# Mutating a nanobody against a RelE/ParE family toxin

The target was a type II toxin-antitoxin system RelE/ParE family toxin from Micrococcaceae, possibly a single domain of it.

Target sequence: MSGYTPLLTEAALRALAGLSPRTAGPLLAFVCGSLAGDPRHRSHQLRGELADCRSARRGDYRVLIVLDEESRTMSVADISPRTTVYRTSQRCG

Starting nanobody, numbered sequentially along the chain: DVQLVESGGGSVQAGGSLRLSCAASGRTSSAFLMAWFRQAPGKEREFVVAIFRSSGAQSYADSVKGRFTISVDNAKDTVYLQMNSLKPEDTAVYYCAALAPGGVDDLWKFYWGLGTQVTVSS

Co-folded model of the target and the binder:
Amino acid sequence: MSGYTPLLTEAALRALAGLSPRTAGPLLAFVCGSLAGDPRHRSHQLRGELADCRSARRGDYRVLIVLDEESRTMSVADISPRTTVYRTSQRCG
Amino acid sequence: DVQLVESGGGSVQAGGSLRLSCAASGRTSSAFLMAWFRQAPGKEREFVVAIFRSSGAQSYADSVKGRFTISVDNAKDTVYLQMNSLKPEDTAVYYCAALAPGGVDDLWKFYWGLGTQVTVSS
């Protein structure tokens, strides 16, 4: 396995469960594939209090992640419509 | 903590059928979902189908909908992928996956099999 090992928080898991099957499949493929393979290139660091989080976009959705370089893991902290603002940031870390 | 072993791959002519099996061991009853992915040479890994354990809901990629069916045999801890009306475009290594507790904190992890080759010739 190259890149980072993807992990999901319970919040991210519940978000996936609330999505339609048509929406959830592509997001799973993104998380397990290209995002986990090179998250620094495929996401951007958030600013301020959220600086420990990175955000990646896939279609109409935003995936918030936290990287741990020592363990080489990528924890998915949230999956939400990309118009969602700031309240999901309180879940990073 | 979850181990997955795929089998049933092989070569088949277009229009044919194959049934893949994924034998699971470990804490498979705690899995949130089970899934099949595939990867063709030179391409990124592609989602094929998932079944969500709590609701029984199934999600299929558009490219396989109507042709592929996922099922689970809980008595054998085995996940199946029935593939009908196969096309050359279905040629890939197929991977079984499970999203299940990672054993630490409240984190959930993807567990992967080693894959089984499916080749569809015209």
């Amino acid at each position: 396995m190259s890149g980072y090992t993807p992990l999901l928080t319970e919040a991210a898991l519940r978000a996936l469960a609330g999505l339609s099957p048509r929406t959830a499949g592509p997001l799973l493929a993104f998380v397990c594939g290209s995002l986990a393979g090179d998250p620094r290139h495929r996401s951007h660091q958030l600013r301020g209090e959220l600086a420990d989080c990175r955000s990646a976009r896939r279609g109409d959705y935003r995936v918030l992640i936290v990287l741990d370089e020592e363990s080489r893991t990528m924890s998915v902290a949230d999956i939400s419509p990309r118009t969602t603002v700031y309240r999901t940031s309180q879940r990073c870390g | 903590d979850v181990q997955l072993v795929e089998s049933g791959g092989g070569s088949v002519q277009a229009g044919g059928s194959l049934r893949l099996s994924c034998a699971a061991s470990g804490r498979t009853s705690s899995a949130f979902l089970m899934a099949w992915f595939r990867q063709a040479p030179g391409k990124e890994r592609e989602f094929v189908v998932a079944i969500f354990r709590s609701s029984g809901a199934q999600s299929y990629a558009d490219s396989v909908k109507g042709r592929f069916t996922i099922s689970v045999d809980n008595a054998k801890d085995t996940v199946y992928l029935q593939m009908n009306s196969l096309k050359p475009e279905d040629t890939a290594v197929y991977y079984c996956a499970a999203l299940a507790p990672g054993g630490v904190d409240d984190l959930w992890k993807f567990y992967w099999g080693l894959g089984t080759q499916v080749t569809v010739s015209s």

All structures and effects described here were computed from predictions of the binding interface, not measured.

## Step 1: L99M + K109I

With L99M + K109I, predicted binding was much weaker. In the nanobody's CDR3, Leu99 had rested against the target's Leu8 and Leu13, and Lys109 against its Leu7. Both replacements were hydrophobic, yet the variant could not be placed reliably, and neither mutation could be singled out.

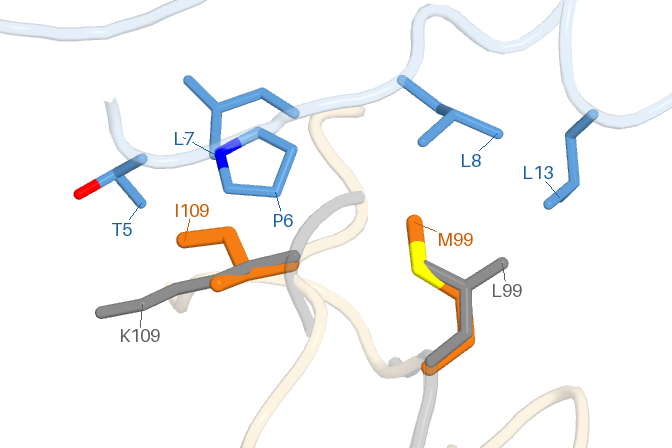
L99M + K109I overlaid on the parent pose, with old side chains gray, new ones orange and target residues, including Leu7, Leu8 and Leu13, blue. The close-ups each come from a single predicted structure, whose polar contacts are dashed; the discussion ignores those that don't recur across predictions.

## Step 2: F32I

F32I was predicted to impair binding severely. Phe32 in CDR1 had covered Leu13 and Ala17 on a target helix, whereas the shorter, β-branched isoleucine reached only Leu13. A new backbone hydrogen bond from the binder's Asp106 to the target's Glu10 did not compensate.

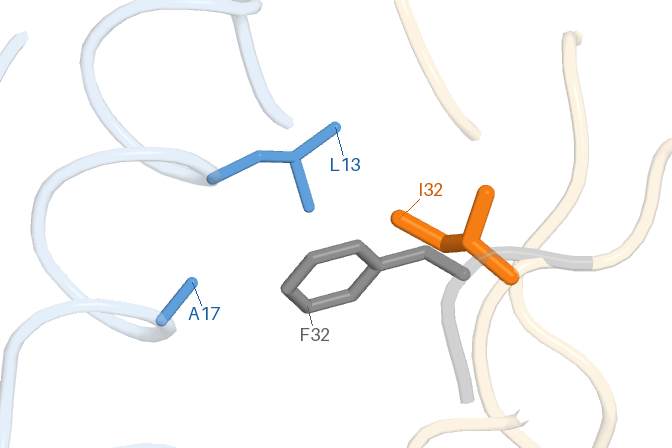
F32I beside target Leu13 and Ala17.

## Step 3: L107D

Computed binding fell steeply with L107D. Leu107 in CDR3 had leaned on the target's Thr9, and with aspartate no dependable complex emerged. A carboxylate probably suited this contact poorly, especially with the binder's Asp106 already close to the like-charged target Glu10.

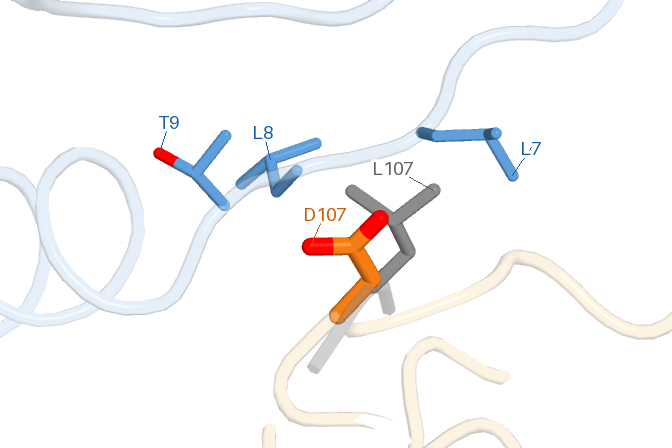
L107D near target Leu7, Leu8 and Thr9.

## Step 4: F32P + L99D

F32P + L99D left predicted binding far weaker, and the binder's position became uncertain. Proline may have distorted CDR1 where Phe32 had met target Leu13 and Ala17, while aspartate brought a charge to where Leu99 had touched target Leu8 and Leu13. Either could have been responsible.

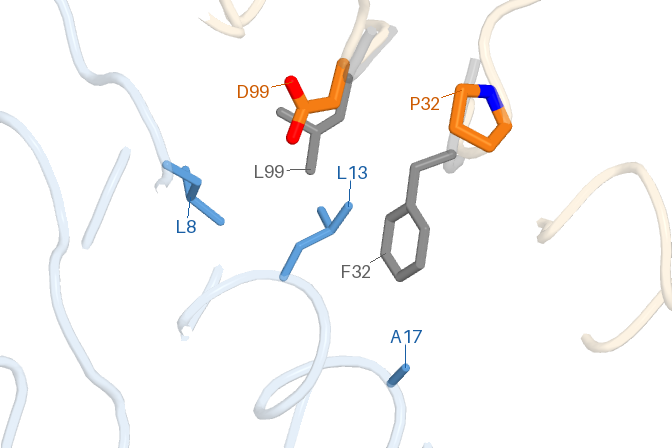
F32P + L99D overlaid on the parent pose, near target Leu8, Leu13 and Ala17.

## Step 5: G103R + K109G

G103R + K109G sent computed binding sharply down. CDR3 position 103 made no lasting contact as glycine or arginine. Gly109 only grazed the target's Pro6 and Leu7, giving up the lysine's packing against Leu7. That loss was a plausible cause, although Arg103 might also have disturbed the loop.

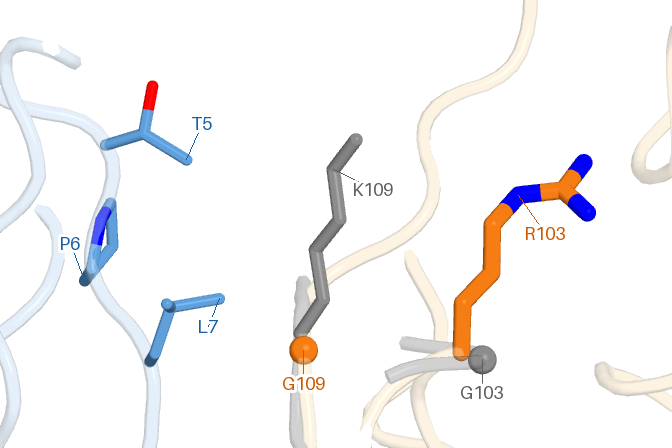
G103R + K109G with target Thr5, Pro6 and Leu7.

## Step 6: W108L

For W108L, predicted binding was far weaker. Trp108 in CDR3 had formed a main-chain hydrogen bond with Leu8 on a target strand, while its side chain lay against target Leu8 and Leu13. Leucine gave no trustworthy pose, suggesting that hydrophobicity alone could not replace the broad ring.

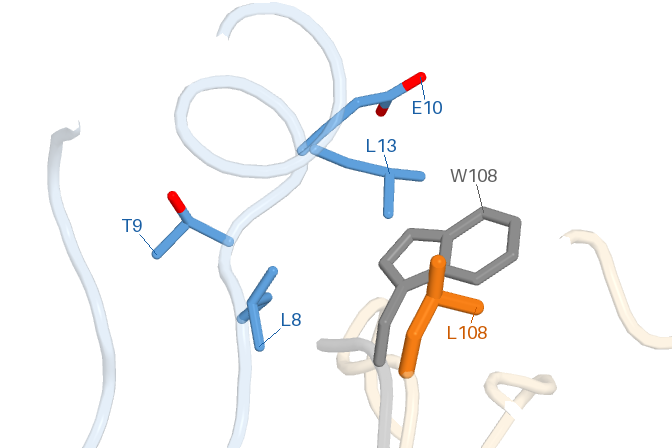
W108L overlaid on the parent pose, near target Leu8, Glu10 and Leu13.

## Step 7: F32Y + L99I

The pair F32Y + L99I was predicted to impair binding heavily. Tyr32 kept the phenylalanine's contacts with target Leu13 and Ala17, while Ile99 held on to target Leu8 but lost Leu13. That seemed a small change in contacts for so large a penalty.

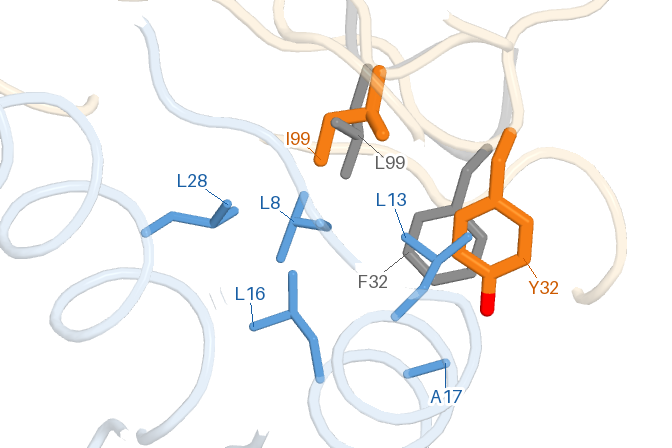
F32Y + L99I among target Leu8, Leu13, Ala17 and Leu28.

## Step 8: F32Y

Alone, F32Y left predicted binding essentially unchanged, and the parent sequence was retained. Tyrosine preserved the contacts with target Leu13 and Ala17, reached Leu16 and hydrogen-bonded to the Ala17 backbone, while the binder's Leu99 slipped off Leu13.

This pointed to L99I as the problem in step 7. Since the Leu13 contact disappeared in both variants, isoleucine's branched shape was the likelier cause.

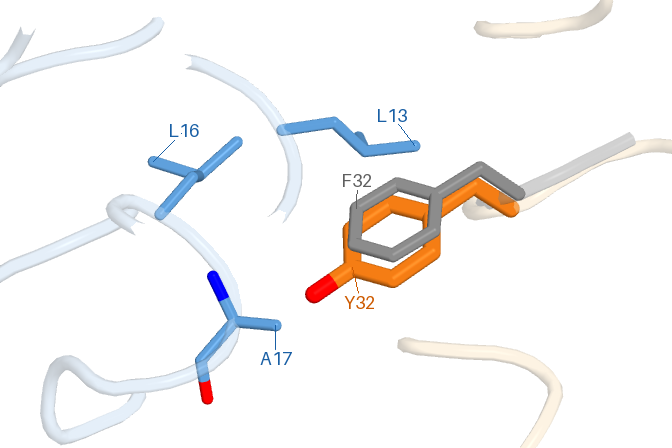
F32Y beside target Leu13, Leu16 and Ala17.

## Step 9: A57N

A57N was predicted to improve binding and entered the parent sequence. Ala57 in CDR2 had made no consistent contact, but the longer asparagine reached Pro21, at the start of a target helix. It probably extended the patch that the binder's Ser59 already formed there.

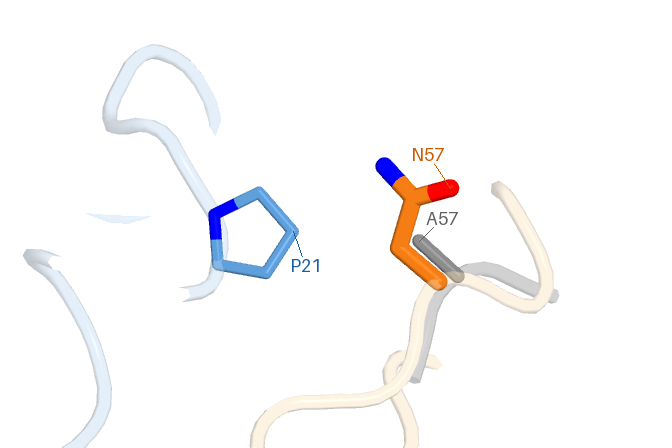
A57N next to target Pro21.

## Step 10: F32I

On the Asn57 background, F32I lowered computed binding greatly. Phe32 had spanned target Leu13, Leu16 and Ala17 in this parent, and isoleucine kept only Leu13. The binder's Leu99 and Phe110 also lost target Leu13 and Pro6, respectively. Gains in the framework, including a salt bridge from Glu44 to target Arg42, did not offset the damage.

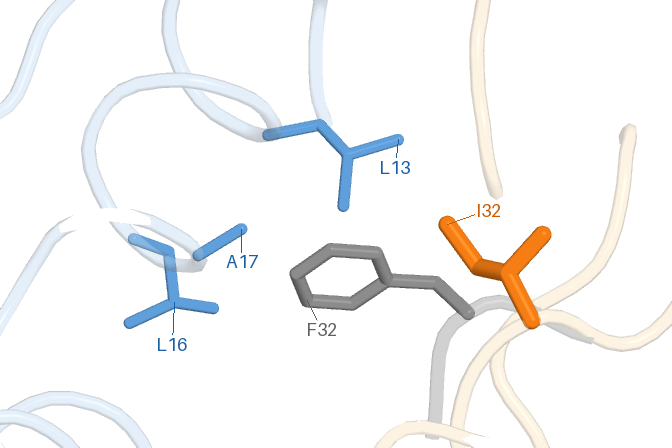
F32I with target Leu13, Leu16 and Ala17.

## Step 11: F32A

Predicted binding was stronger with F32A, which was carried forward. Alanine also touched only target Leu13, and the binder's Leu99 again lost that residue. This time, however, Phe52 in CDR2 took over target Leu16 and Ala17, and framework Phe47 reached target Leu28.

The small side chain apparently let another ring cover the helix, whereas isoleucine may have been too bulky to make room and too short to do the job itself.

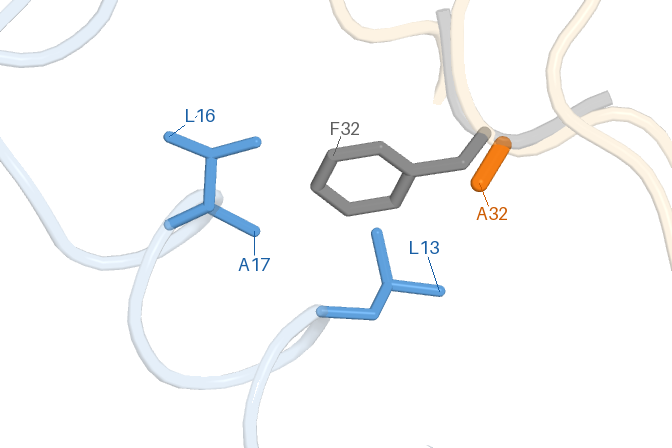
F32A facing target Leu13, Leu16 and Ala17.

## Step 12: L33N

Computed binding went down with L33N. Leu33 in CDR1 had sat against Leu28 on a target helix, but asparagine merely brushed target Leu13. The binder's Ala32 and Phe47 lost Leu13 and Leu28, respectively, although Leu99 regained Leu13. A polar amide was probably a poor partner for these leucines.

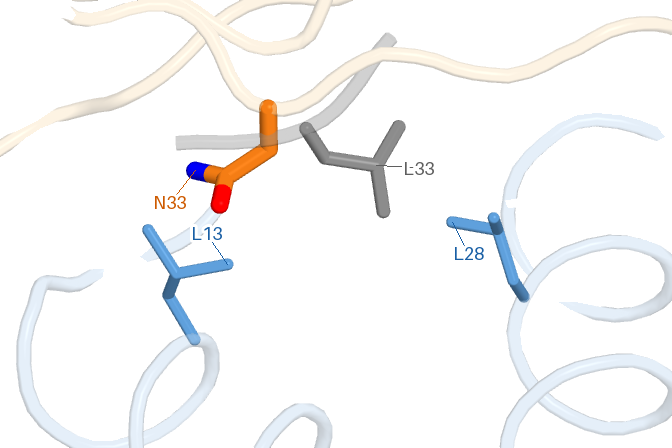
L33N near target Leu13 and Leu28.

## Step 13: Q58T + W108G

Q58T + W108G was predicted to weaken binding drastically, with no reliable placement of the binder. Gln58 in CDR2 had only skimmed target Pro21. Trp108, besides its contacts with target Leu8 and Leu13, had packed against and hydrogen-bonded to Glu10 in this parent. Removing the indole was the likelier cause, though the mutations were not separated.

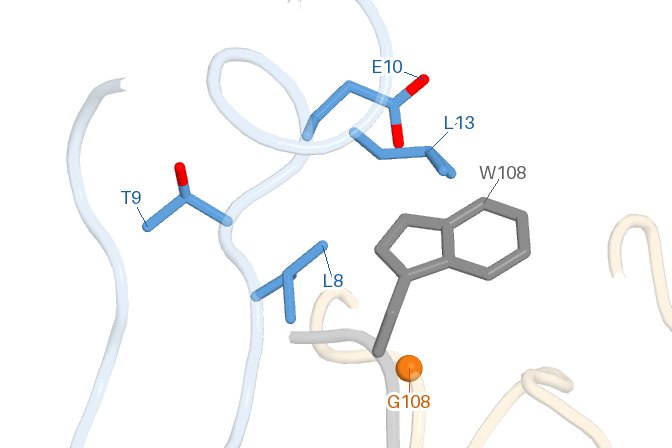
W108G overlaid on the parent pose, near target Leu8, Glu10 and Leu13.

## Step 14: A32M + W108Y

With A32M + W108Y, predicted binding was weaker. Met32, like alanine, touched only target Leu13. Tyr108 kept the main-chain bond to target Leu8 and still lay against Glu10 and Leu13, but lost the Leu8 packing and the Glu10 hydrogen bond. An aromatic ring seemed a partial substitute for tryptophan, though methionine may have shared the cost.

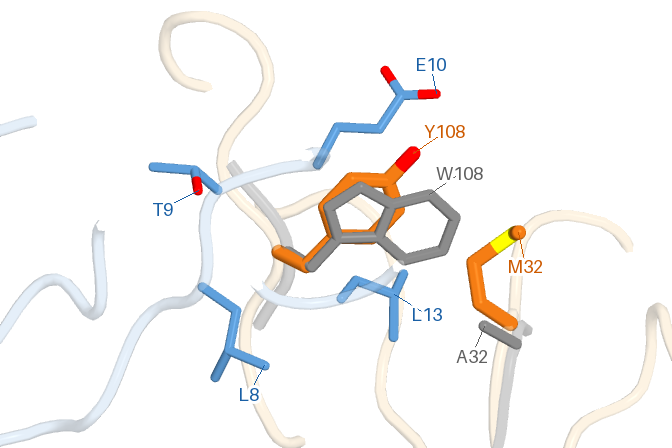
A32M + W108Y with target Leu8, Glu10 and Leu13.

## Step 15: W108E + K109M

Computed binding dropped a long way with W108E + K109M, and the complex was poorly defined. Glutamate replaced the indole with a negative charge near the target's leucines and its acidic Glu10, presumably a double mismatch. Whether methionine could stand in for Lys109 against target Leu7 remained unknown.

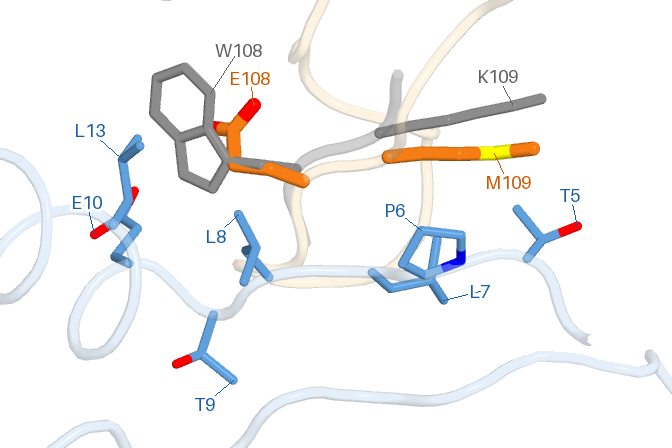
W108E + K109M overlaid on the parent pose, near target Leu7, Leu8, Glu10 and Leu13.

## Step 16: W108V

W108V was predicted to impair binding severely, and no convincing pose was found. Valine likely lacked the reach to span target Leu8, Glu10 and Leu13, and its side chain could not hydrogen-bond. Like step 6, this isolated the cost of losing Trp108.

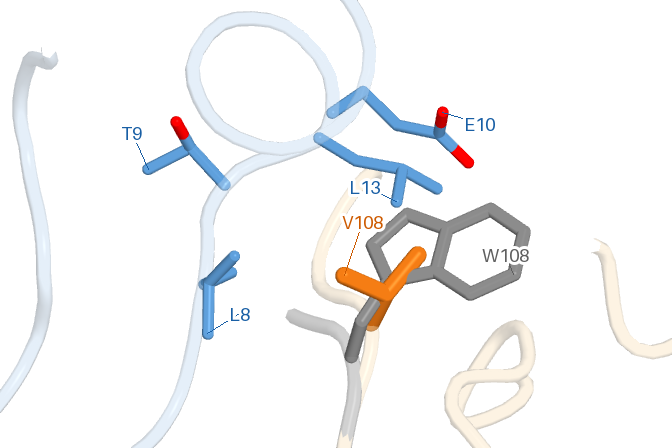
W108V overlaid on the parent pose, near target Leu8, Glu10 and Leu13.

## Step 17: L33W

L33W made predicted binding much weaker. Tryptophan still met target Leu28, but the binder's Phe47 lost that residue, Ser59 lost its hydrogen bond to the target's Gly25 backbone, and Asp106 came close to target Glu10. The large ring probably shifted the interface, despite new contacts from binder Phe37 and Phe110 to target Ala29 and Val31, respectively.

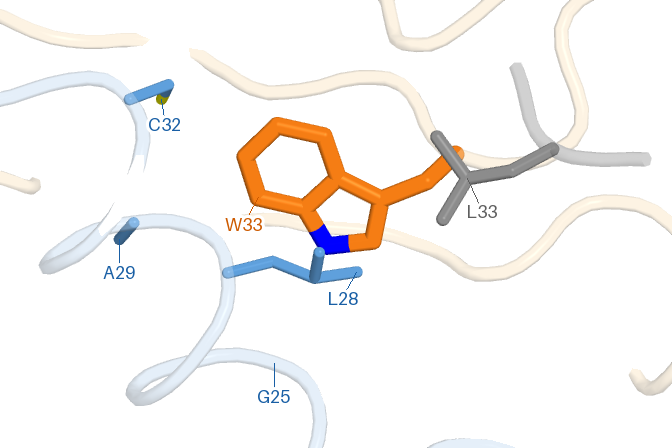
L33W among target Gly25, Leu28, Ala29 and Cys32.

## Step 18: G102N + L107F

Computed binding went up with G102N + L107F, and both CDR3 mutations joined the parent sequence. Leu107 had contacted only target Thr9, whereas phenylalanine also covered the strand residues Leu7 and Ser75. Asn102 grazed target Leu7, where glycine had made no stable contact. Framework Trp112 regained target Cys32, while Trp108 stopped packing against Glu10. The wider aromatic contact was the likelier source of the gain, but neither mutation was tested alone.

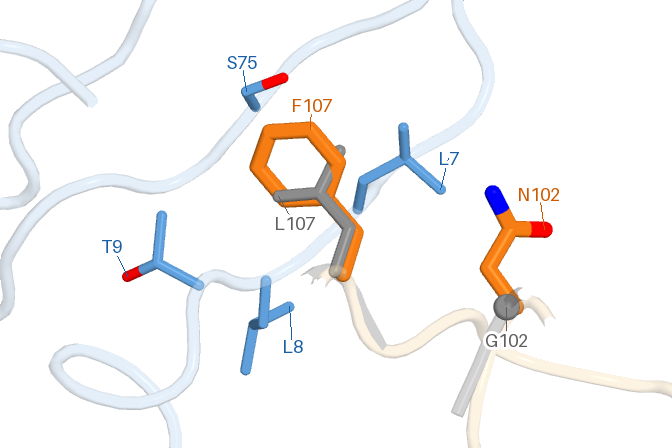
G102N + L107F with target Leu7, Thr9 and Ser75.

## Step 19: L33Q

Predicted binding was far weaker with L33Q. Leucine's contact with target Leu28 gave way to a model in which the binder could not be positioned reliably. As with asparagine, an amide apparently did not suit this hydrophobic spot.

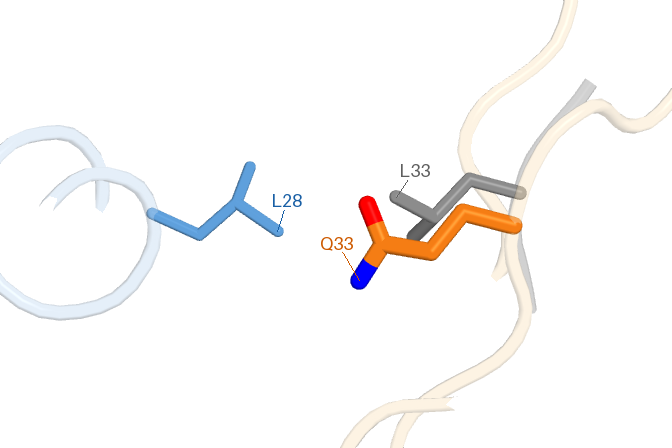
L33Q beside target Leu28.

## What the target wants from a binder

The best design came from step 18. It carried F32A + A57N + G102N + L107F, had a confidently modelled interface and was predicted to bind far more strongly than the starting nanobody.

Final sequence: DVQLVESGGGSVQAGGSLRLSCAASGRTSSAALMAWFRQAPGKEREFVVAIFRSSGNQSYADSVKGRFTISVDNAKDTVYLQMNSLKPEDTAVYYCAALAPNGVDDFWKFYWGLGTQVTVSS

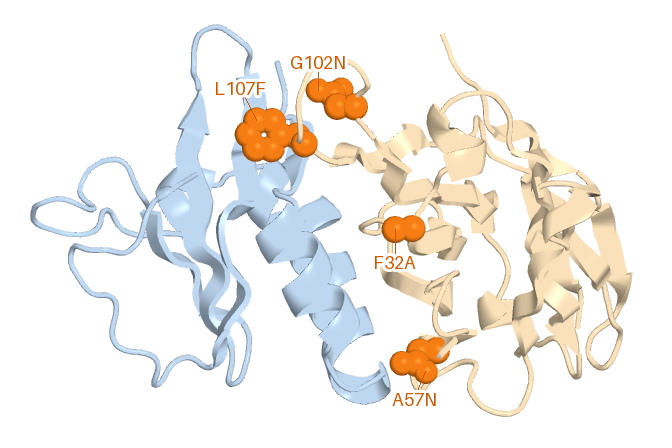
The final complex, with the target pale blue, the binder pale orange and the mutated side chains as orange spheres.

The predictions favored a largely hydrophobic binder surface anchored by CDR3. Trp108 paired its backbone with target Leu8, hydrogen-bonded to Glu10 and covered Leu13. Beside it, the favored residues were Phe107 over target Leu7, Thr9 and Ser75, Leu99 against Leu8, and the long Lys109 along Leu7.

On the target's helices, the models favored leucine at binder position 33 against Leu28, and alanine at 32, with Phe52 covering Leu16 and Ala17. Asparagine at 57 helped near target Pro21, where Ser59 hydrogen-bonded to the backbone. The binder's Phe37, Phe47, Phe110 and Trp112, never mutated, covered the stretch from target Gly25 to Cys32.

The predictions disfavored every tested replacement of Trp108, aspartate at 107, isoleucine at 32, and amides or tryptophan at 33. Variants altering Leu99 or Lys109 also fared poorly, though always alongside a second mutation.